# Designing a nanobody against ribosomal protein uS10

The target is small ribosomal subunit protein uS10: MTQSARIKLTSTSLPKLDGVCTEILGIGKKTGVRVKGPTPLPVKRLNVVTRKSPCGNGTETYEKWEMRMHRRIIDLNADDKAIRQLMRLKIPDDVYIELSLK

The starting nanobody, numbered sequentially along its chain: QVKLQESGGGLVQPGGSLRLSCASSVPIIIFKDLGWYRQAPGKQRELVAGITDSDRTNYADSVKGRFTISRDDAKNTVFLQMNSLTTEDTAVYYCNAYLEWYNTKADYWGQGTQVTVSS

Backbone model:
Amino acid sequence: MTQSARIKLTSTSLPKLDGVCTEILGIGKKTGVRVKGPTPLPVKRLNVVTRKSPCGNGTETYEKWEMRMHRRIIDLNADDKAIRQLMRLKIPDDVYIELSLK
Amino acid sequence: QVKLQESGGGLVQPGGSLRLSCASSVPIIIFKDLGWYRQAPGKQRELVAGITDSDRTNYADSVKGRFTISRDDAKNTVFLQMNSLTTEDTAVYYCNAYLEWYNTKADYWGQGTQVTVSS
Repeated sequence: MTQSARIKLTSTSLPKLDGVCTEILGIGKKTGVRVKGPTPLPVKRLNVVTRKSPCGNGTETYEKWEMRMHRRIIDLNADDKAIRQLMRLKIPDDVYIELSLK
Repeated sequence: QVKLQESGGGLVQPGGSLRLSCASSVPIIIFKDLGWYRQAPGKQRELVAGITDSDRTNYADSVKGRFTISRDDAKNTVFLQMNSLTTEDTAVYYCNAYLEWYNTKADYWGQGTQVTVSS
């Protein structure tokens, strides 16, 4: 029995994101399942505003930061062997990964 | 789409036995926890039996020694063997599966199967 599954990956770190994608593709190769992707999604941009002067004087200055959230989708038809390897996958803390069963 | 389908319910006399089955449309090895819940009319849904991905089981006090949960990963099916049934076991029995993987946490429920214990 095979299961059509979608994995969505999100990270601010391209090297870590691409590394996890490579590991998932490697699982596909080792288990012989069909894999589509990684498909890039539009970059999500988040603005973070912080105070430069936390001491609370009468004039406040702010520093604006932009976080770029890179996203990838991988679709695969996983069998039991692929699922077992996916369940044991280890990823870096700054990679957000979700599974959808289609 | 994850689908859980219960079967094996029905009418049985006190002291009788039934075996419930829950067939999954996806491999059940993907779930962290599988279980059976029941709900009698006018009462809250309660856990009856659970089984983990490491085959550890747990049971409600009211069913210990009488009910046995098991799983067959090859058939993608969870079972509940119910022995020594009493009228207090009358309820709708629901199959539950819990998926937990990194940033994904989801519960799935079947539609339920009626179990009625009466003479």

All structures and binding outcomes here are computer predictions, and none has been measured.

## 1. What happens with L99D in CDR3?

L99D is predicted to destabilize the complex severely, and no reliable pose emerges. The binder's L99 only grazes target L101, so lost contact explains little. The leucine may support the CDR3 loop, or its surroundings may be too nonpolar for a charge. The starting design remains the running best.

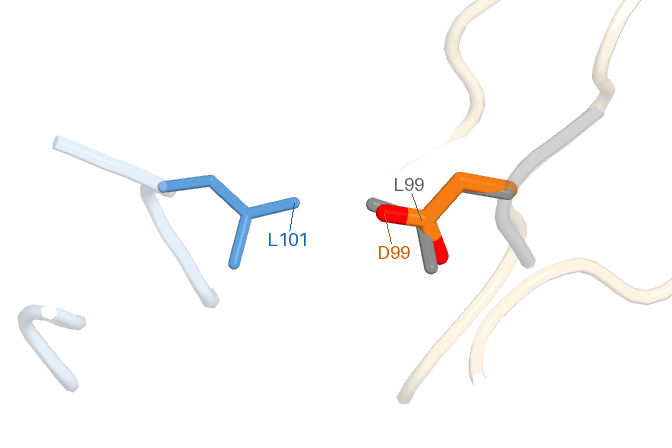
Binder L99D is overlaid on the earlier pose near target L101, with the old side chain gray, the new one orange and target residues blue. The close-ups each come from a single predicted structure, whose polar contacts are dashed; the discussion ignores those that don't recur across predictions.

## 2. How does I30D/N103V fare?

The predicted effect is strongly negative, again without a dependable pose. In CDR1, I30 rests against target I83, M87 and L101, a greasy patch where burying aspartate is probably costly. In CDR3, N103 lies along target Y96 and I97 and hydrogen bonds to the I97 backbone. Either substitution could be responsible, and neither is kept.

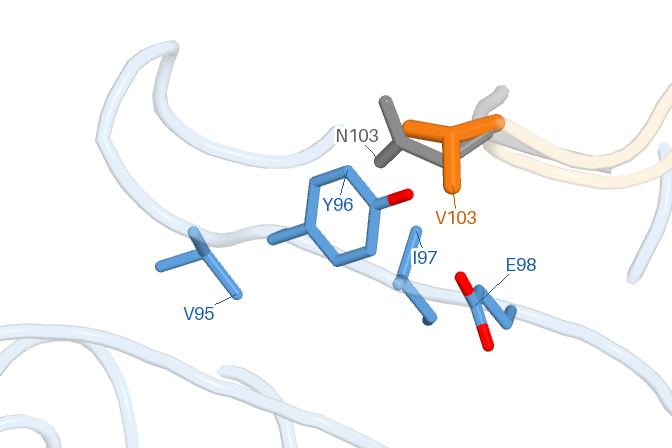
Binder N103V is overlaid on the earlier pose beside target V95, Y96, I97 and E98.

## 3. What does P27Q do in CDR1?

P27Q is predicted to stabilize the complex. Glutamine keeps proline's contacts with target M1 and I83 and adds a hydrogen bond to the M1 backbone, while the binder's W101 gains contact with target I7. The benefit plausibly comes from an amide that can donate a hydrogen bond, which proline cannot. This candidate becomes the running best.

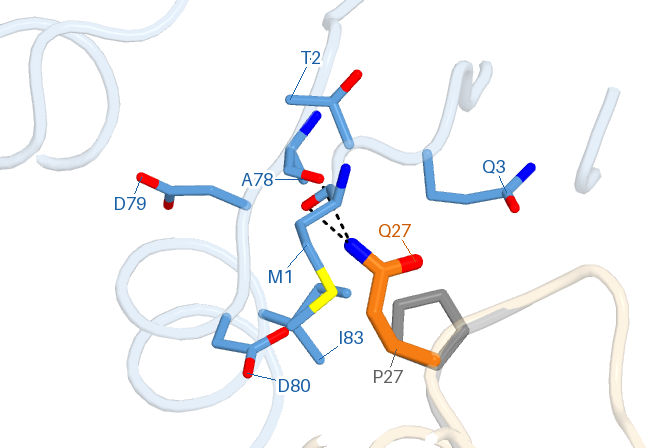
Binder P27Q is shown among target M1, Q3, A78, D80 and I83.

## 4. What comes of I29D/L99F?

The pair is predicted to be highly deleterious. D29 forms a salt bridge with target R84 but gives up isoleucine's packing against D80, I83 and R84 on the target helix. The binder's F99 reaches target M87 and L99.

Nearby, binder Q27 shifts toward target D80 and R84, losing its M1 hydrogen bond and I83 contact, and binder I30 leaves target M87. The new interactions apparently fail to offset this disturbance of CDR1, though the substitutions' effects cannot be separated. Both are dropped.

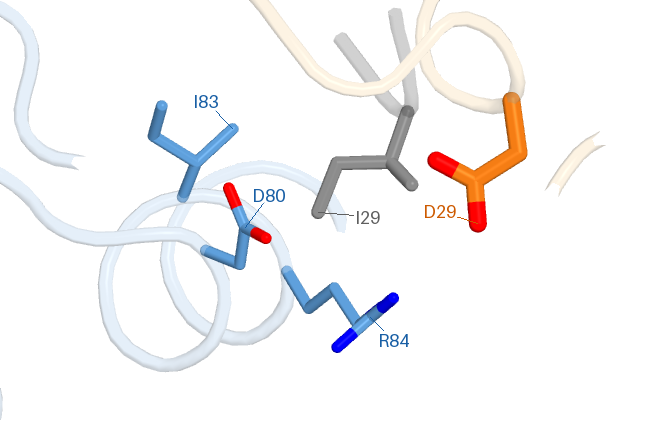
Binder I29D is shown beside target D80, I83 and R84.

## 5. Where does Q27P/A106E lead?

This candidate is predicted to destabilize the complex greatly, and the nanobody docks differently. Position 27 leaves target M1 and I83 for T39. In CDR3, where A106 has no lasting target contact, E106 forms salt bridges with target K44 and R71. Since the starting design holds the original pose with proline, the glutamate may be what draws the binder away. The running best keeps Q27 and A106.

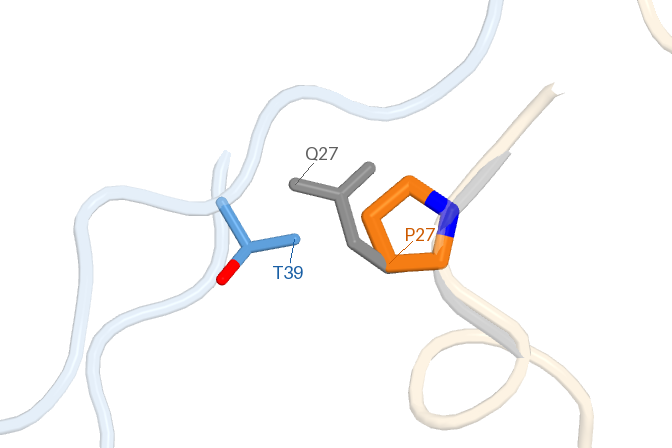
Binder Q27P is shown near target T39, with the earlier binder overlaid on this candidate's pose.

## 6. What about Q27P/N103Y?

A large negative effect is predicted. P27 sits against target D80 and R84 instead of M1 and I83. Y103 still touches target Y96 but lacks asparagine's packing and hydrogen bonds with I97.

The binder's I29 also loses target D80 and I83, and its I30 loses L101, although W101 gains a hydrogen bond to the target's M87 backbone. Both loops seem less well seated, and the pair is discarded.

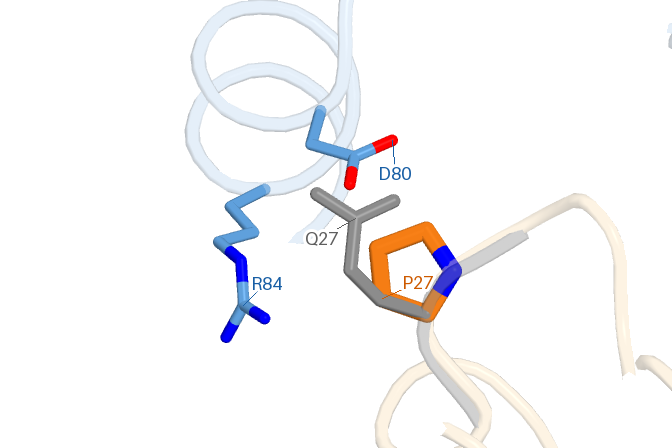
Binder Q27P is shown near target D80 and R84, with the earlier binder overlaid on this candidate's pose.

## 7. How does I29M compare?

I29M is predicted to be deleterious. Methionine retains contact with target D80 and R84 but loses I83. It is hydrophobic like isoleucine, yet its flexible, unbranched chain may fit this part of the helix less snugly. I29 stays.

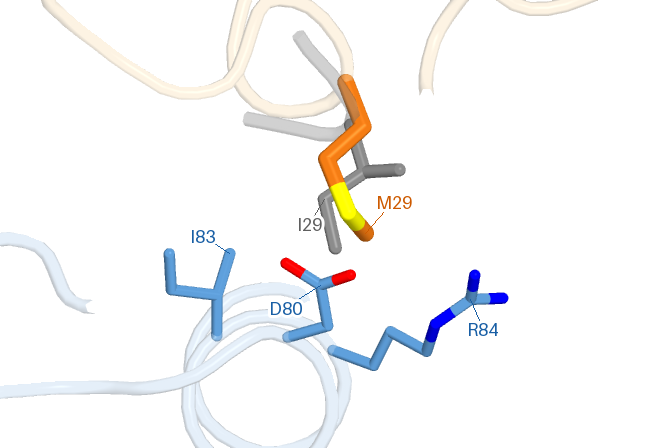
Binder I29M is shown against target D80, I83 and R84.

## 8. What follows from L99V/Y102F?

These CDR3 substitutions are predicted to destabilize the complex sharply, leaving no trustworthy pose. Binder Y102 hydrogen bonds to the target's L89 backbone and packs against L89, I91 and I97, and phenylalanine lacks its polar hydroxyl. Binder L99 only brushes target L99 and L101, but valine could alter the loop's shape. The cause is unresolved, and neither is carried forward.

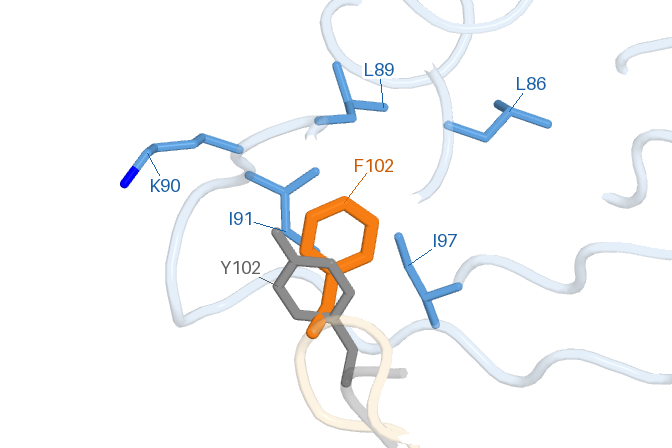
Binder Y102F is shown with target L86, L89, K90, I91 and I97.

## 9. What is the effect of I30F/Y102H?

The predicted effect is positive. F30 keeps isoleucine's contacts with target I83, M87 and L101 and extends to Q3 and L99, suggesting room for a broad ring between helix and strands. H102 loses tyrosine's packing against target L89 but preserves the hydrogen bond to its backbone and the contacts with I91 and I97. Binder W101 also picks up target E98.

Neither substitution can be credited alone. Both join Q27 in the running best.

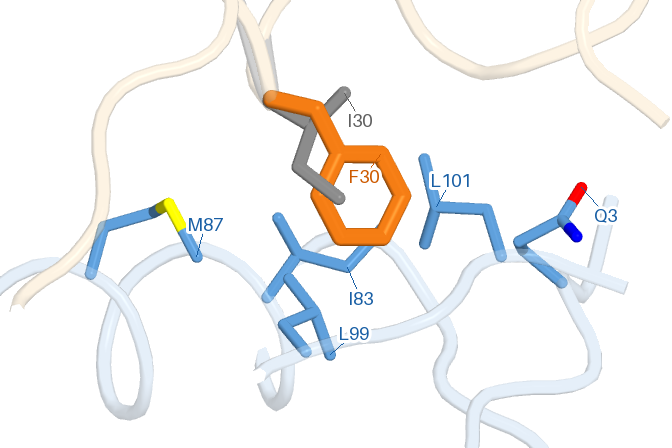
Binder I30F is shown among target Q3, I83, M87, L99 and L101.

## 10. How does V26I/F30M turn out?

This CDR1 pair is predicted to be very deleterious. I26 touches target Q3 just as valine does. M30 keeps target I83 and L101 but loses the ring's contacts with Q3, M87 and L99, and binder W101 loses target E98. Thinner packing at position 30 is a likely cause, though I26 may contribute. V26 and F30 remain.

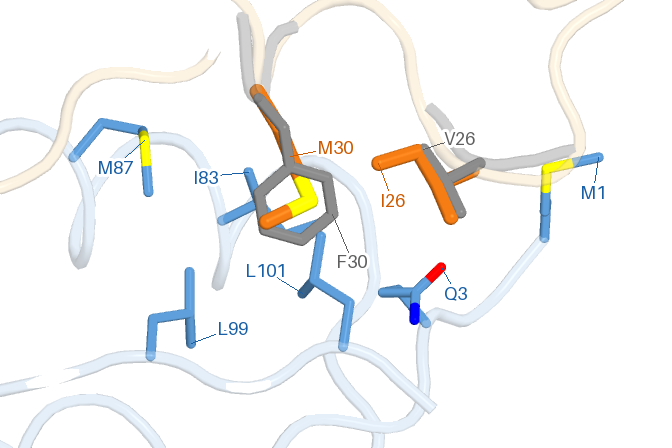
Binder V26I and F30M are shown with target M1, Q3, I83, M87, L99 and L101.

## 11. What does N103G change?

N103G is predicted to destabilize the complex. Glycine makes only faint contact with target Y96 and I97, and the hydrogen bonds to I97 disappear, even the one between backbones. Binder L99 settles against target L99, while binder W101 loses target E98. Asparagine probably helps hold CDR3 along the target strand, and it is retained.

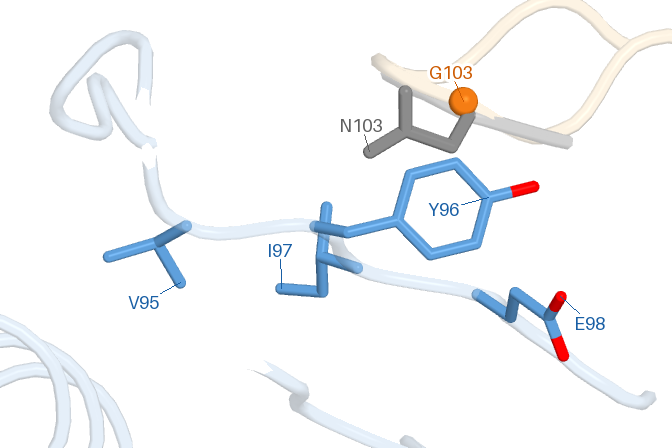
Binder N103G is shown alongside target V95, Y96, I97 and E98.

## 12. What happens with V26N?

The predicted effect is negative and large. Asparagine keeps valine's contact with target Q3 and adds a hydrogen bond to it. Binder Q27, F31 and L99 gain contacts with target T2, L101 and L99, respectively, while binder W101 loses target E98. These contacts do not explain the decline; valine may help shape CDR1. It stays in place.

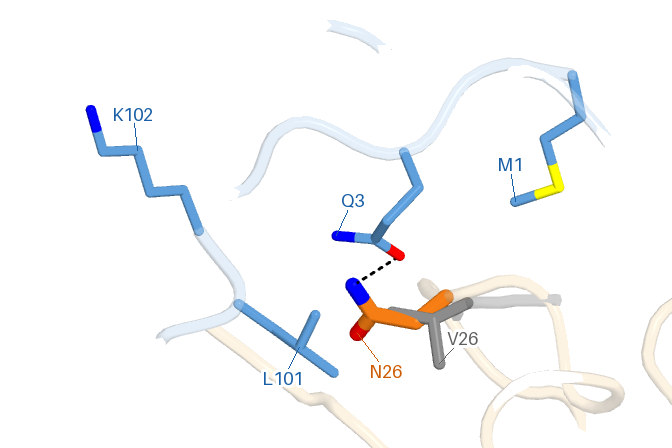
Binder V26N is shown near target M1, Q3, L101 and K102.

## 13. How does W101I fare in CDR3?

W101I is predicted to be severely deleterious, and no credible pose is found. The binder's tryptophan spans target I7, L86, M87, L89, I97, E98 and L99 and hydrogen bonds to the L86 backbone. Isoleucine is much smaller and has no side-chain donor, so it probably cannot anchor the loop in this mostly hydrophobic site. W101 is kept.

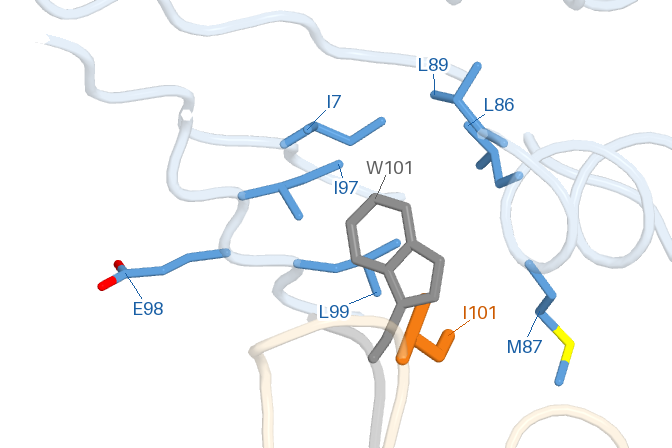
Binder W101I is shown among target I7, L86, M87, L89, I97, E98 and L99.

## 14. What comes of I29L?

I29L is predicted to be beneficial. Leucine contacts target D80, I83 and R84, as isoleucine does, and binder Q27 gains a hydrogen bond to the target's A78 backbone. Moving the branch farther along the side chain may let CDR1 settle more comfortably against the helix. L29 enters the running best.

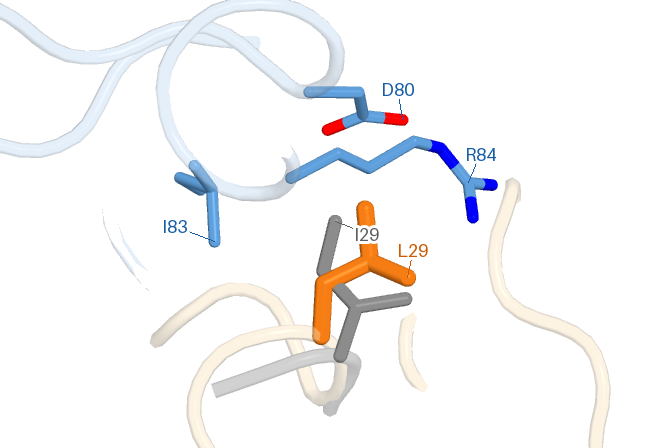
Binder I29L is shown against target D80, I83 and R84.

## 15. What does L29K do?

L29K is predicted to destabilize the complex substantially. Lysine touches target D80 and forms a salt bridge with it, but loses I83 and R84. Binder Q27 moves toward target Q3, giving up its packing with M1 and I83 and its hydrogen bond to A78. Nonpolar packing seems to matter more here than charge pairing, so leucine stays.

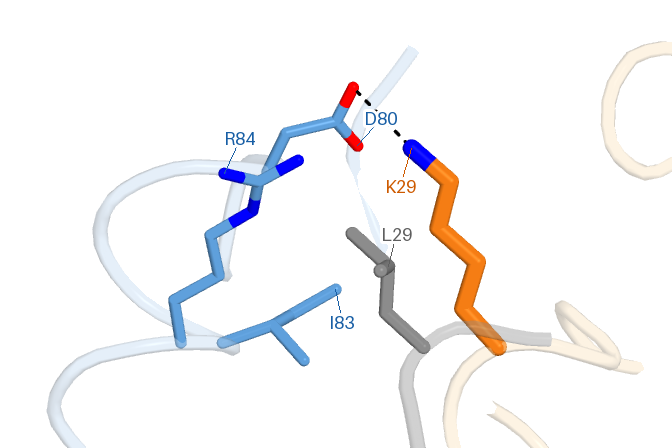
Binder L29K is shown beside target D80, I83 and R84.

## 16. What about L29Y?

A strongly negative effect is predicted, with no convincing pose. Tyrosine's rigid ring may be too bulky for the place leucine occupies against target D80, I83 and R84. The running best is unchanged.

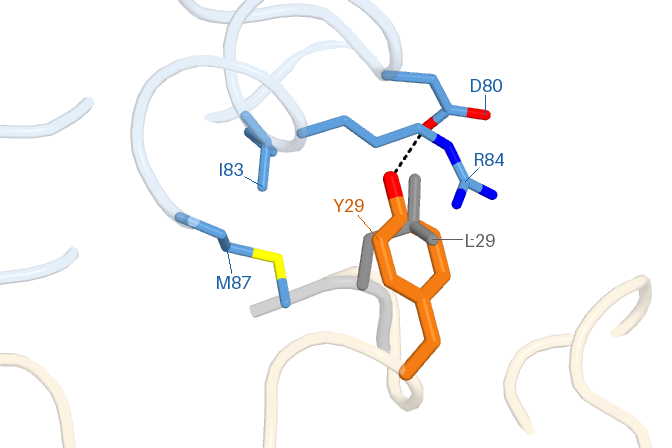
Binder L29Y is shown with target D80, I83, R84 and M87.

## 17. Where does V26Y/N103G lead?

The pair is predicted to be highly deleterious and yields no reliable pose. N103G is already unfavorable alone, where it loses the hydrogen bonds to target I97. Tyrosine may add crowding where valine meets target Q3, but its share is uncertain. Neither is adopted.

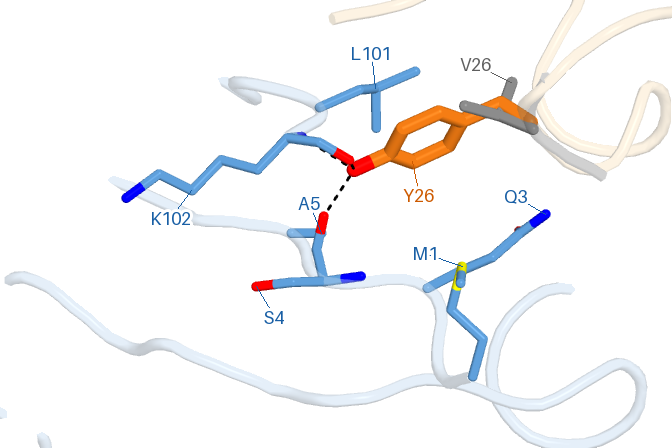
Binder V26Y is shown near target M1, Q3, S4, A5, L101 and K102.

## Which design comes out best, and what does uS10 want?

The overall best is candidate 14, which carries P27Q/I29L/I30F/Y102H. It has a confidently modelled interface and is predicted to bind far better than the starting design.

Its sequence is: QVKLQESGGGLVQPGGSLRLSCASSVQILFFKDLGWYRQAPGKQRELVAGITDSDRTNYADSVKGRFTISRDDAKNTVFLQMNSLTTEDTAVYYCNAYLEWHNTKADYWGQGTQVTVSS

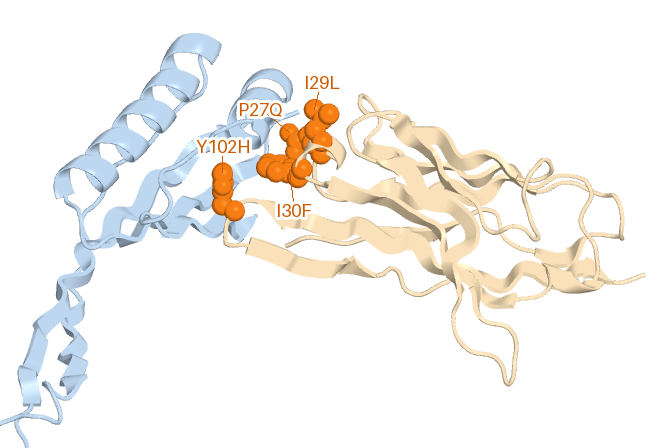
The final complex shows the target in pale blue, the binder in pale orange and the side chains that differ from the start as orange spheres.

The predictions favor a binder that covers the hydrophobic surface between the target's D80–M87 helix and its neighboring strands, while hydrogen bonding to exposed backbone.

In CDR3, they favor tryptophan at 101 for its broad packing and its bond to target L86. At 102, histidine or tyrosine offers a polar ring that bonds to target L89. Asparagine at 103 and threonine at 104 bond to the target strand at I97 and L99.

In CDR1, they favor glutamine at 27, which reaches the backbone of target M1 and A78, and a branched aliphatic side chain at 29, preferably leucine, against target I83. Phenylalanine at 30 appears to suit the patch around target M87, though it is introduced only together with H102. The binder's V26 and L99 are best left alone despite their modest contacts.

The predictions disfavor charge at binder positions 29 and 99, and probably at 30, along with a large ring at 29 and smaller side chains at 101 or 103. Every candidate that gains a salt bridge also loses packing and is predicted to bind less well, so the modelled target rewards close nonpolar fit and backbone hydrogen bonds above charge pairing.